User: How can a nanobody grip a site where greasy helical side chains lie among charged ones? The target is the bacterial transcriptional repressor NrdR.

Target sequence: MRCPHCQSEKNTKVIDTTHDSRGGIRRRRECKKCGKRFSTNERAILAPPIVIKEDGTREAFDREKLMRGLRLACVKRPVSAADLDRIAGEIEANLQQRGKAEVSSRVIGDLVIAGLKEIDHIAYIRFALVYLGLDDLQSIRSELDRLMES

Starting nanobody: QVQLQESGGGLVQPGGSLRLSCAASGFTFDDFAMGWFRQAPGKEREFVAASNSLFGFANYADSVKGRFTISTDNAKNTVYLQMNSLNSGDTAVYYCAANEQGLNFLSLARVYGYWGQGTQVTVSS

Predicted starting complex, target first:
């Protein structure tokens, strides 16, 4: 394992191991060369599903692309990086549990909008502009009314 | 520099089809939203369709839903508009547009920072 502080290779030791609720392993590590500490996450690697977009194009699911979209929806919102990482991890776990080689981008969009609804209603509306096609004030008001009823 | 160039316009009979293309250069395609707008003589530019590259969702104006399809070819850095069942109300100059942030009112022309020159579509009997 390369130390992220001093770039020394094969000079780290594990000092703590915890399991997370998503089936991964978190390890606290210490570099033997520089003495600094860092954490790593370990997860089983499965082939990512192929995402089928609405125009029929296909691409492998990409967690970093999902994270870019989540961060964009939450620009200037009081949403922590940990909350976004949790949502992305829950979506990833859902896709793995489905076990399908292919998934519609609408499945991913449904999971994203549900996660945003739980953490920040403004981020939810921002995503809904594109995902639900809200293109005038009346449609936005209707969506806000639905949101306020729950 | 970002450049957009439309092609594929022309004269078509009612009920006919056309496929417009928009070649893009000077940007990373998967960080942009792409849109199609149109402007008939004496009218304001109106929204036709948009695609958000981050999530792959497409949005359409009500007047074209079910008849028009937006699509992309990332290898060719090109966006398409397949137009079927054309009628005289579709006669306009069609513009390709690009937006650097993919989560805006993509139906609003003012959110797009880059525009093509336009291609004429004429539907006549």
């Amino acid at each position: 394992m390369r130390c992220p502080h001093c770039q020394s290779e094969k000079n780290t030791k594990v000092i703590d191991t915890t399991h997370d609720s998503r089936g991964g392993i978190r390890r606290r590590r210490e570099c033997k060369k520089c003495g600094k500490r860092f954490s790593t996450n370990e997860r089983a690697i499965l082939a990512p599903p192929i995402v089928i977009k609405e125009d029929g194009t296909r691409e492998a699911f990409d967690r970093e692309k999902l994270m870019r979209g989540l961060r964009l929806a939450c620009v200037k919102r009081p949403v922590s990086a940990a909350d976004l990482d949790r949502i992305a991890g829950e979506i990833e776990a859902n896709l793995q549990q489905r076990g399908k080689a292919e998934v519609s981008s609408r499945v991913i969009g449904d999971l994203v909008i549900a996660g945003l609804k739980e953490i920040d209603h403004i981020a939810y509306i921002r995503f809904a502009l594109v995902y639900l096609g809200l293109d005038d004030l009346q449609s936005i008001r209707s969506e806000l009314d639905r949101l306020m009823e729950s | 520099q970002v450049q957009l160039q439309e092609s594929g316009g022309g004269l078509v009979q009612p009920g006919g089809s056309l496929r417009l293309s928009c070649a893009a250069s000077g940007f990373t395609f998967d960080d942009f939203a792409m849109g199609w707008f149109r402007q008939a003589p004496g009218k304001e530019r109106e929204f036709v369709a948009a695609s958000n590259s981050l999530f792959g969702f497409a949005n359409y104006a009500d007047s074209v839903k079910g008849r028009f399809t937006i699509s992309t070819d990332n290898a060719k850095n090109t966006v398409y508009l397949q137009m079927n069942s054309l009628n005289s109300g579709d006669t306009a100059v069609y513009y390709c547009a690009a937006n650097e942030q993919g989560l805006n009112f993509l139906s609003l022309a003012r959110v797009y920072g880059y525009w093509g020159q336009g291609t004429q579509v004429t539907v006549s009997s």

Expert: It must cover hydrophobic surface without stranding charges. Initially, CDR2 and CDR3 lie against target F127 and V130, while binder D31 pairs with target R68. Numbering runs sequentially along each chain, not by antibody convention. All structures and outcomes here are computed, with no binder made or tested.

User: What is predicted for binding in the first trial, F55->H + F57->Y?

Expert: Decline, and a large one. Binder F55 rests on target G69 and F127, and binder F57 on a patch including target F127, V130 and Y131. The variant cannot be placed reliably. Both mutations add polarity, which probably suits this surface poorly.

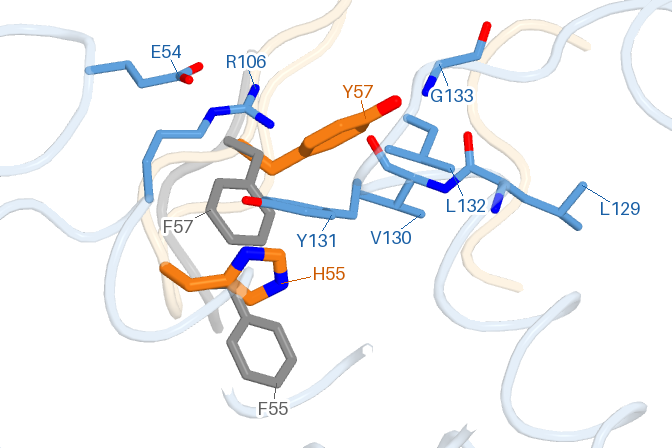
F55->H + F57->Y overlaid on the earlier pose near target R106, V130 and Y131, with old side chains gray, new ones orange and target residues blue. In every panel, a dashed line is a polar contact in that particular model; the description keeps to bonds found in a majority of the models.

User: Would you expect D31->E + N59->V to destabilise the complex?

Expert: Yes, it is predicted to be less stable. Binder D31 forms a salt bridge with target R68, and binder N59 hydrogen-bonds to the target's V130 backbone. Glutamate lengthens the acid and valine's side chain cannot hydrogen-bond, but the new pose is too uncertain to show which matters.

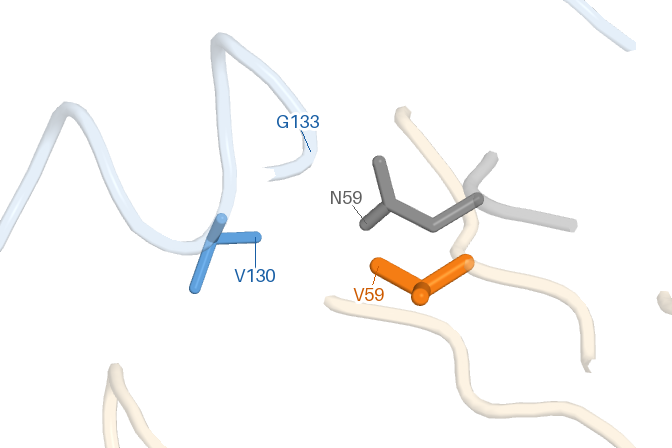
N59->V beside target V130 and G133.

User: What happens to affinity with S53->A + L54->Y?

Expert: Predicted affinity falls sharply. Binder S53 makes backbone hydrogen bonds with target K53 and K65, while binder L54 lies against target K65, R68 and G69. Tyrosine may crowd that helix, though no dependable pose emerges.

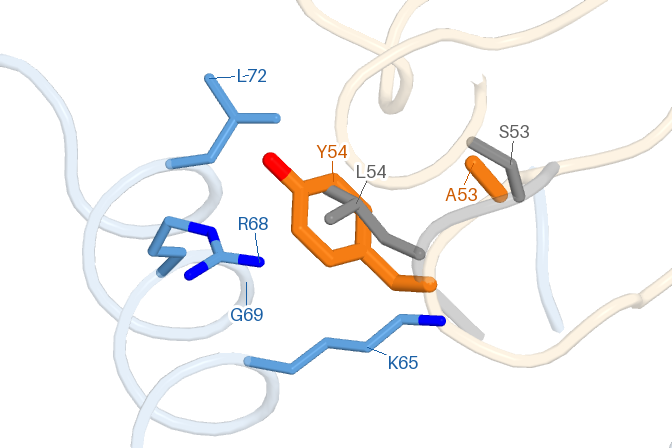
S53->A + L54->Y near target K65, R68, G69 and L72.

User: Does binding get worse or better with S53->N + F105->M?

Expert: Better, the predictions say, so this becomes the working design. Binder N53 keeps the backbone bond to target K65 but not to K53. In CDR3, M105 retains phenylalanine's contacts with target L129, D135 and I140 and adds D136. Its flexibility may help, though either mutation could be responsible.

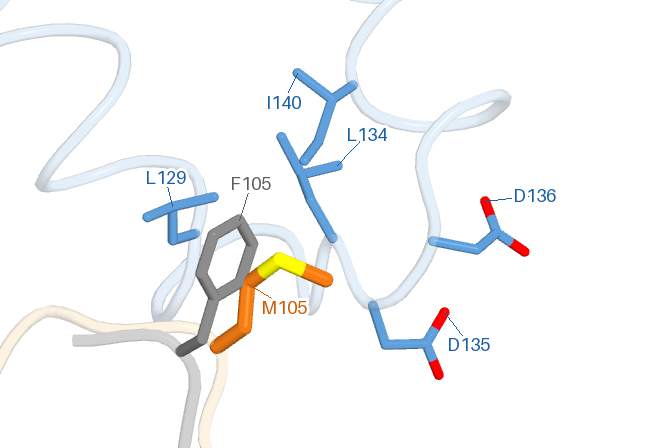
F105->M among target L129, D135, D136 and I140.

User: Give a verdict on the predicted effect of E100->P + N104->Q.

Expert: Improvement, and both CDR3 mutations carry forward. Binder position 100 has no lasting target contact before or after, and position 104 still only grazes target L129 and V130. The contacts do not explain the gain, although proline might stiffen the loop.

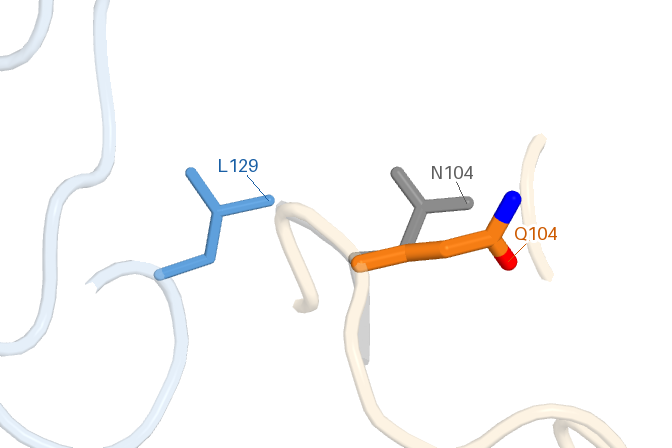
N104->Q near target L129.

User: Would N53->D + F57->L destabilise the complex?

Expert: Yes, destabilisation is expected. Binder D53 gains salt bridges to target K53 and K65. However, leucine at binder 57 keeps only target V130 and Y131, giving up S105, G109 and F127. Losing the ring's coverage may outweigh the new charge pairs.

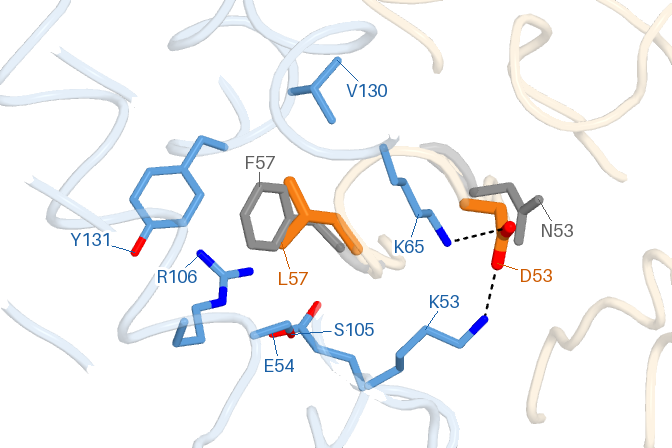
N53->D + F57->L with target K53, K65, S105, V130 and Y131.

User: How does affinity respond to N52->M + N59->M?

Expert: Predicted affinity holds roughly steady, and the working design stays. Binder M52 touches target V130 as asparagine does. Binder M59 gives up the hydrogen bond to that valine's backbone and merely brushes the surface. Gains elsewhere, including a salt bridge from binder D30 to target R68, may compensate.

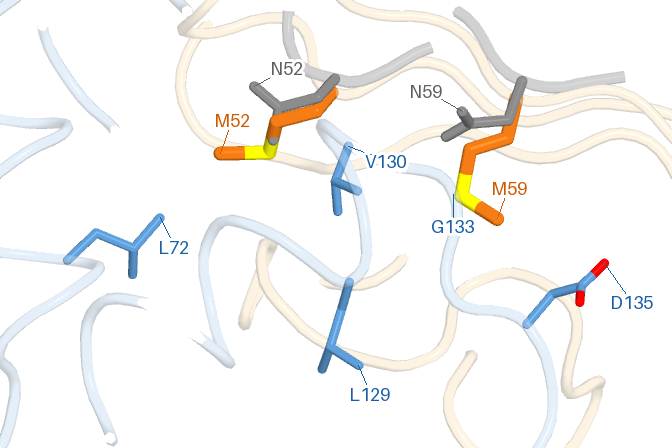
N52->M + N59->M near target L72, V130 and G133.

User: Is binding worse or better with F57->T + L103->R?

Expert: Much worse, by prediction. Binder L103 sits among target L72, A73, F127 and V130, where arginine would probably bury a charge. Threonine at binder 57 also seems too small to replace the ring. The variant has no trustworthy pose to confirm either idea.

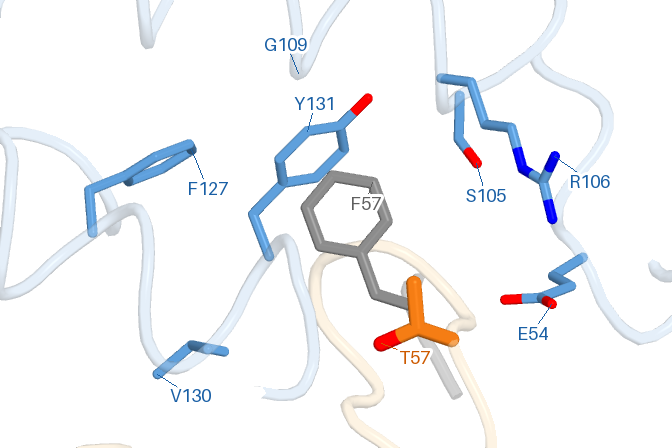
F57->T facing target S105, G109, F127, V130 and Y131.

User: Sum up the prediction for L103->M + M105->Y.

Expert: Decline. Binder M103 keeps leucine's partners, but binder Y105 trades target D136 and I140 for L134. Binder N59 and L106 also lose their hold on target V130, suggesting that the substitutions disturb neighbouring contacts.

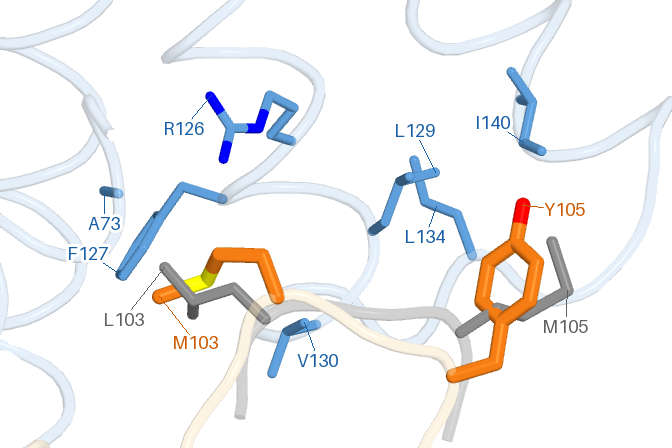
L103->M + M105->Y among target A73, F127, V130, L134 and I140.

User: Do you expect D30->T + G56->V to destabilise the complex?

Expert: Yes, modelled stability drops greatly. Binder D30 lightly touches target K65 and R68, while uncharged threonine skims only R68. Valine at binder 56 presses on target K53, which glycine hardly reaches, and binder F57 loses target G109. CDR2 may need glycine's backbone freedom, or the lost charge may matter.

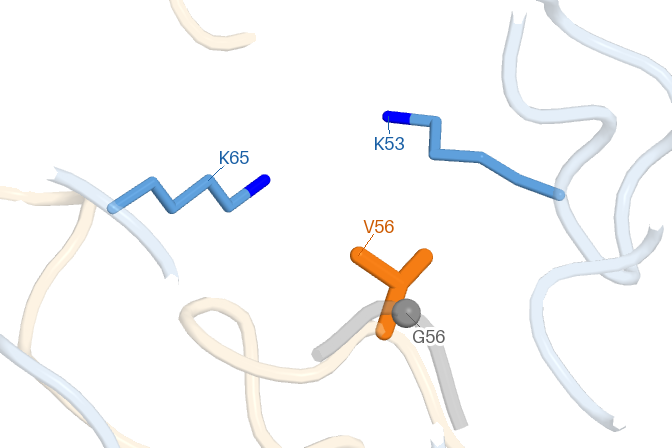
G56->V beside target K53 and K65.

User: What does L54->V + L103->K do to affinity?

Expert: Computed affinity falls steeply, and no reliable placement results. Valine shortens the binder side chain lying along target K65 and R68. Lysine brings charge to the hydrophobic patch around target L72 and F127. That echoes the arginine trial, but neither isolates binder position 103.

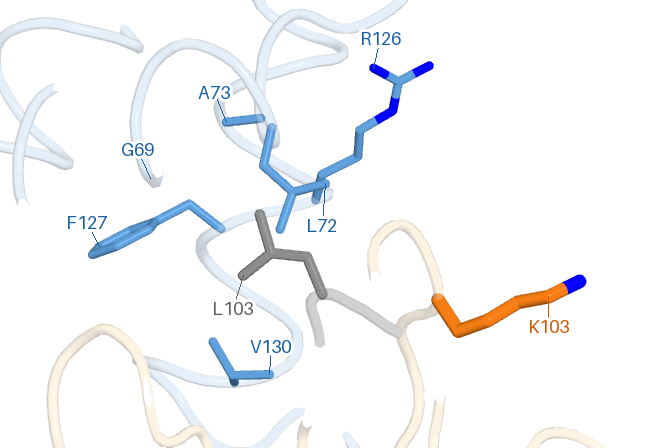
L103->K overlaid on the earlier pose near target L72, A73, F127 and V130.

User: Does N53->S + Q101->E make binding worse or better?

Expert: Worse, according to the predictions. Binder S53 regains its backbone bond to target K53, and binder position 101 just grazes target L72 either way. These contacts leave the loss unexplained.

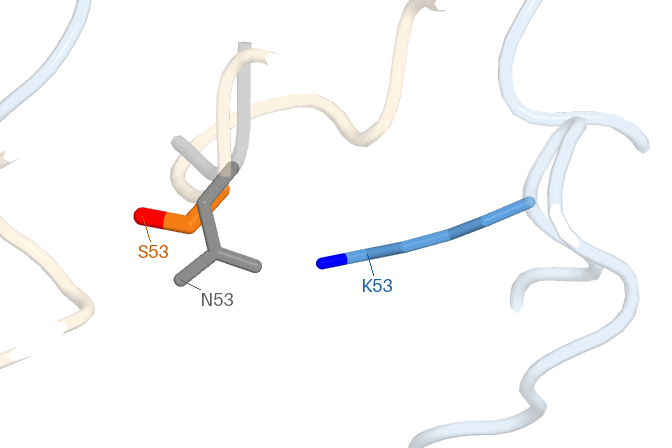
N53->S next to target K53.

User: Which word describes predicted binding after D31->L + S107->L?

Expert: Decline, by a wide margin. Binder L31 still touches target R68 but cannot form the salt bridge. Binder L107 sits more firmly than serine against target D135. Both put hydrocarbon beside a charge, plausibly a poor match.

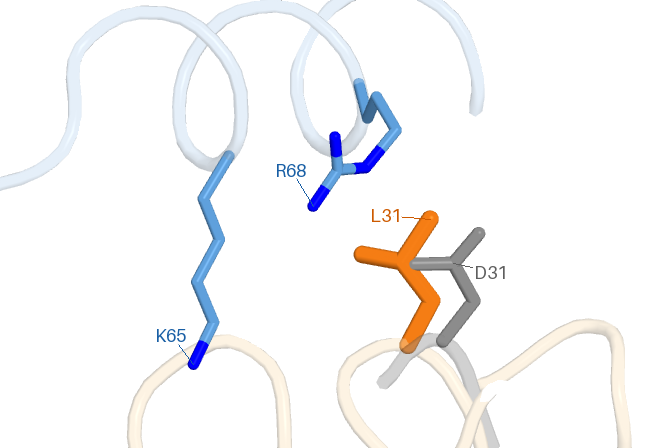
D31->L beside target K65 and R68.

User: Would N52->F + A58->T destabilise the complex?

Expert: No, it is predicted to be far more stable, and both mutations join the working design. Binder F52 reaches target L72 as well as V130. Binder T58 keeps the backbone bond to target E54 and adds a side-chain hydrogen bond. Elsewhere, target K65 loses its bond to binder N53 but pairs with binder D30. Hydrophobic filling and the new hydroxyl may both contribute.

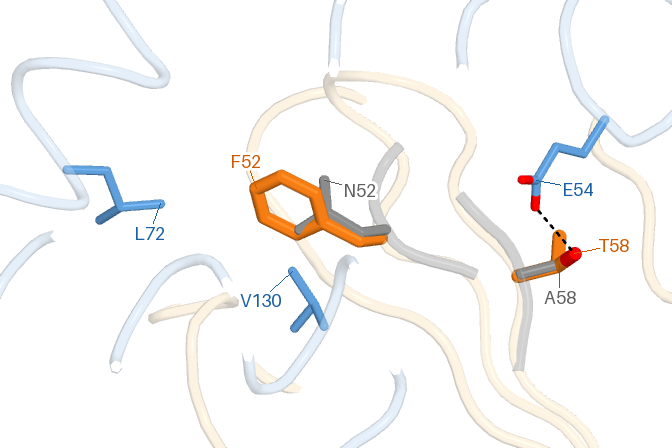
N52->F + A58->T with target E54, L72 and V130.

User: What happens to affinity with F52->W + L54->F?

Expert: Predicted affinity falls. Binder W52 trades target L72 for F127, and binder F54 leaves target R68 for L66, G69 and F127. Binder F55 shifts from target G69 and F127 to V51, F61 and I108, as though the larger rings displace it.

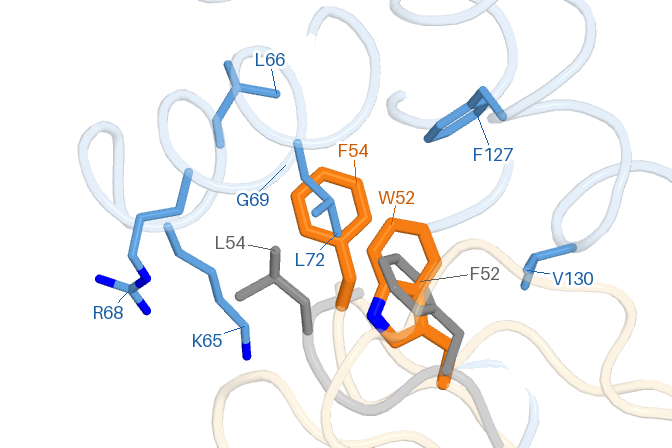
F52->W + L54->F among target L66, G69, L72, F127 and V130.

User: Which design is best overall?

Expert: The one carrying N52->F + S53->N + A58->T + E100->P + N104->Q + F105->M. It has a confidently modelled interface and is predicted to bind far better than the start.

Final sequence: QVQLQESGGGLVQPGGSLRLSCAASGFTFDDFAMGWFRQAPGKEREFVAASFNLFGFTNYADSVKGRFTISTDNAKNTVYLQMNSLNSGDTAVYYCAANPQGLQMLSLARVYGYWGQGTQVTVSS

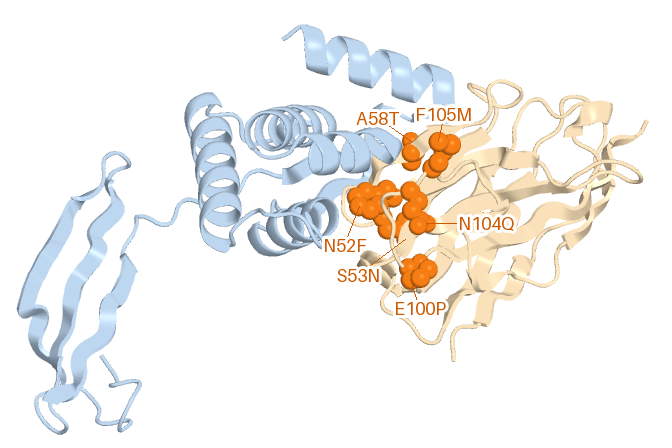
The final complex, with the target pale blue, the binder pale orange and side chains that differ from the start as orange spheres.

User: What does this target want from a binder?

Expert: The predictions favor a hydrophobic centre, with phenylalanines at binder 52, 55 and 57 and leucines at 54, 103 and 106, covering the target helices around L72, F127 and V130. Flexible binder M105 extends this toward target I140.

At the rim, they favor acids at binder 30 and 31 facing target K65 and R68, and a hydroxyl at binder 58 for target E54. Binder N59 and framework T72 add hydrogen bonds to target V130 and D135, respectively.

Because the mutations come in pairs, rules for single positions remain inferences. With that caution, the predictions argue against positive charge at binder 103, smaller or more polar replacements for its F55 and F57 pair, larger rings at 52 and 54 together, branching at G56, and removal of the CDR1 acids.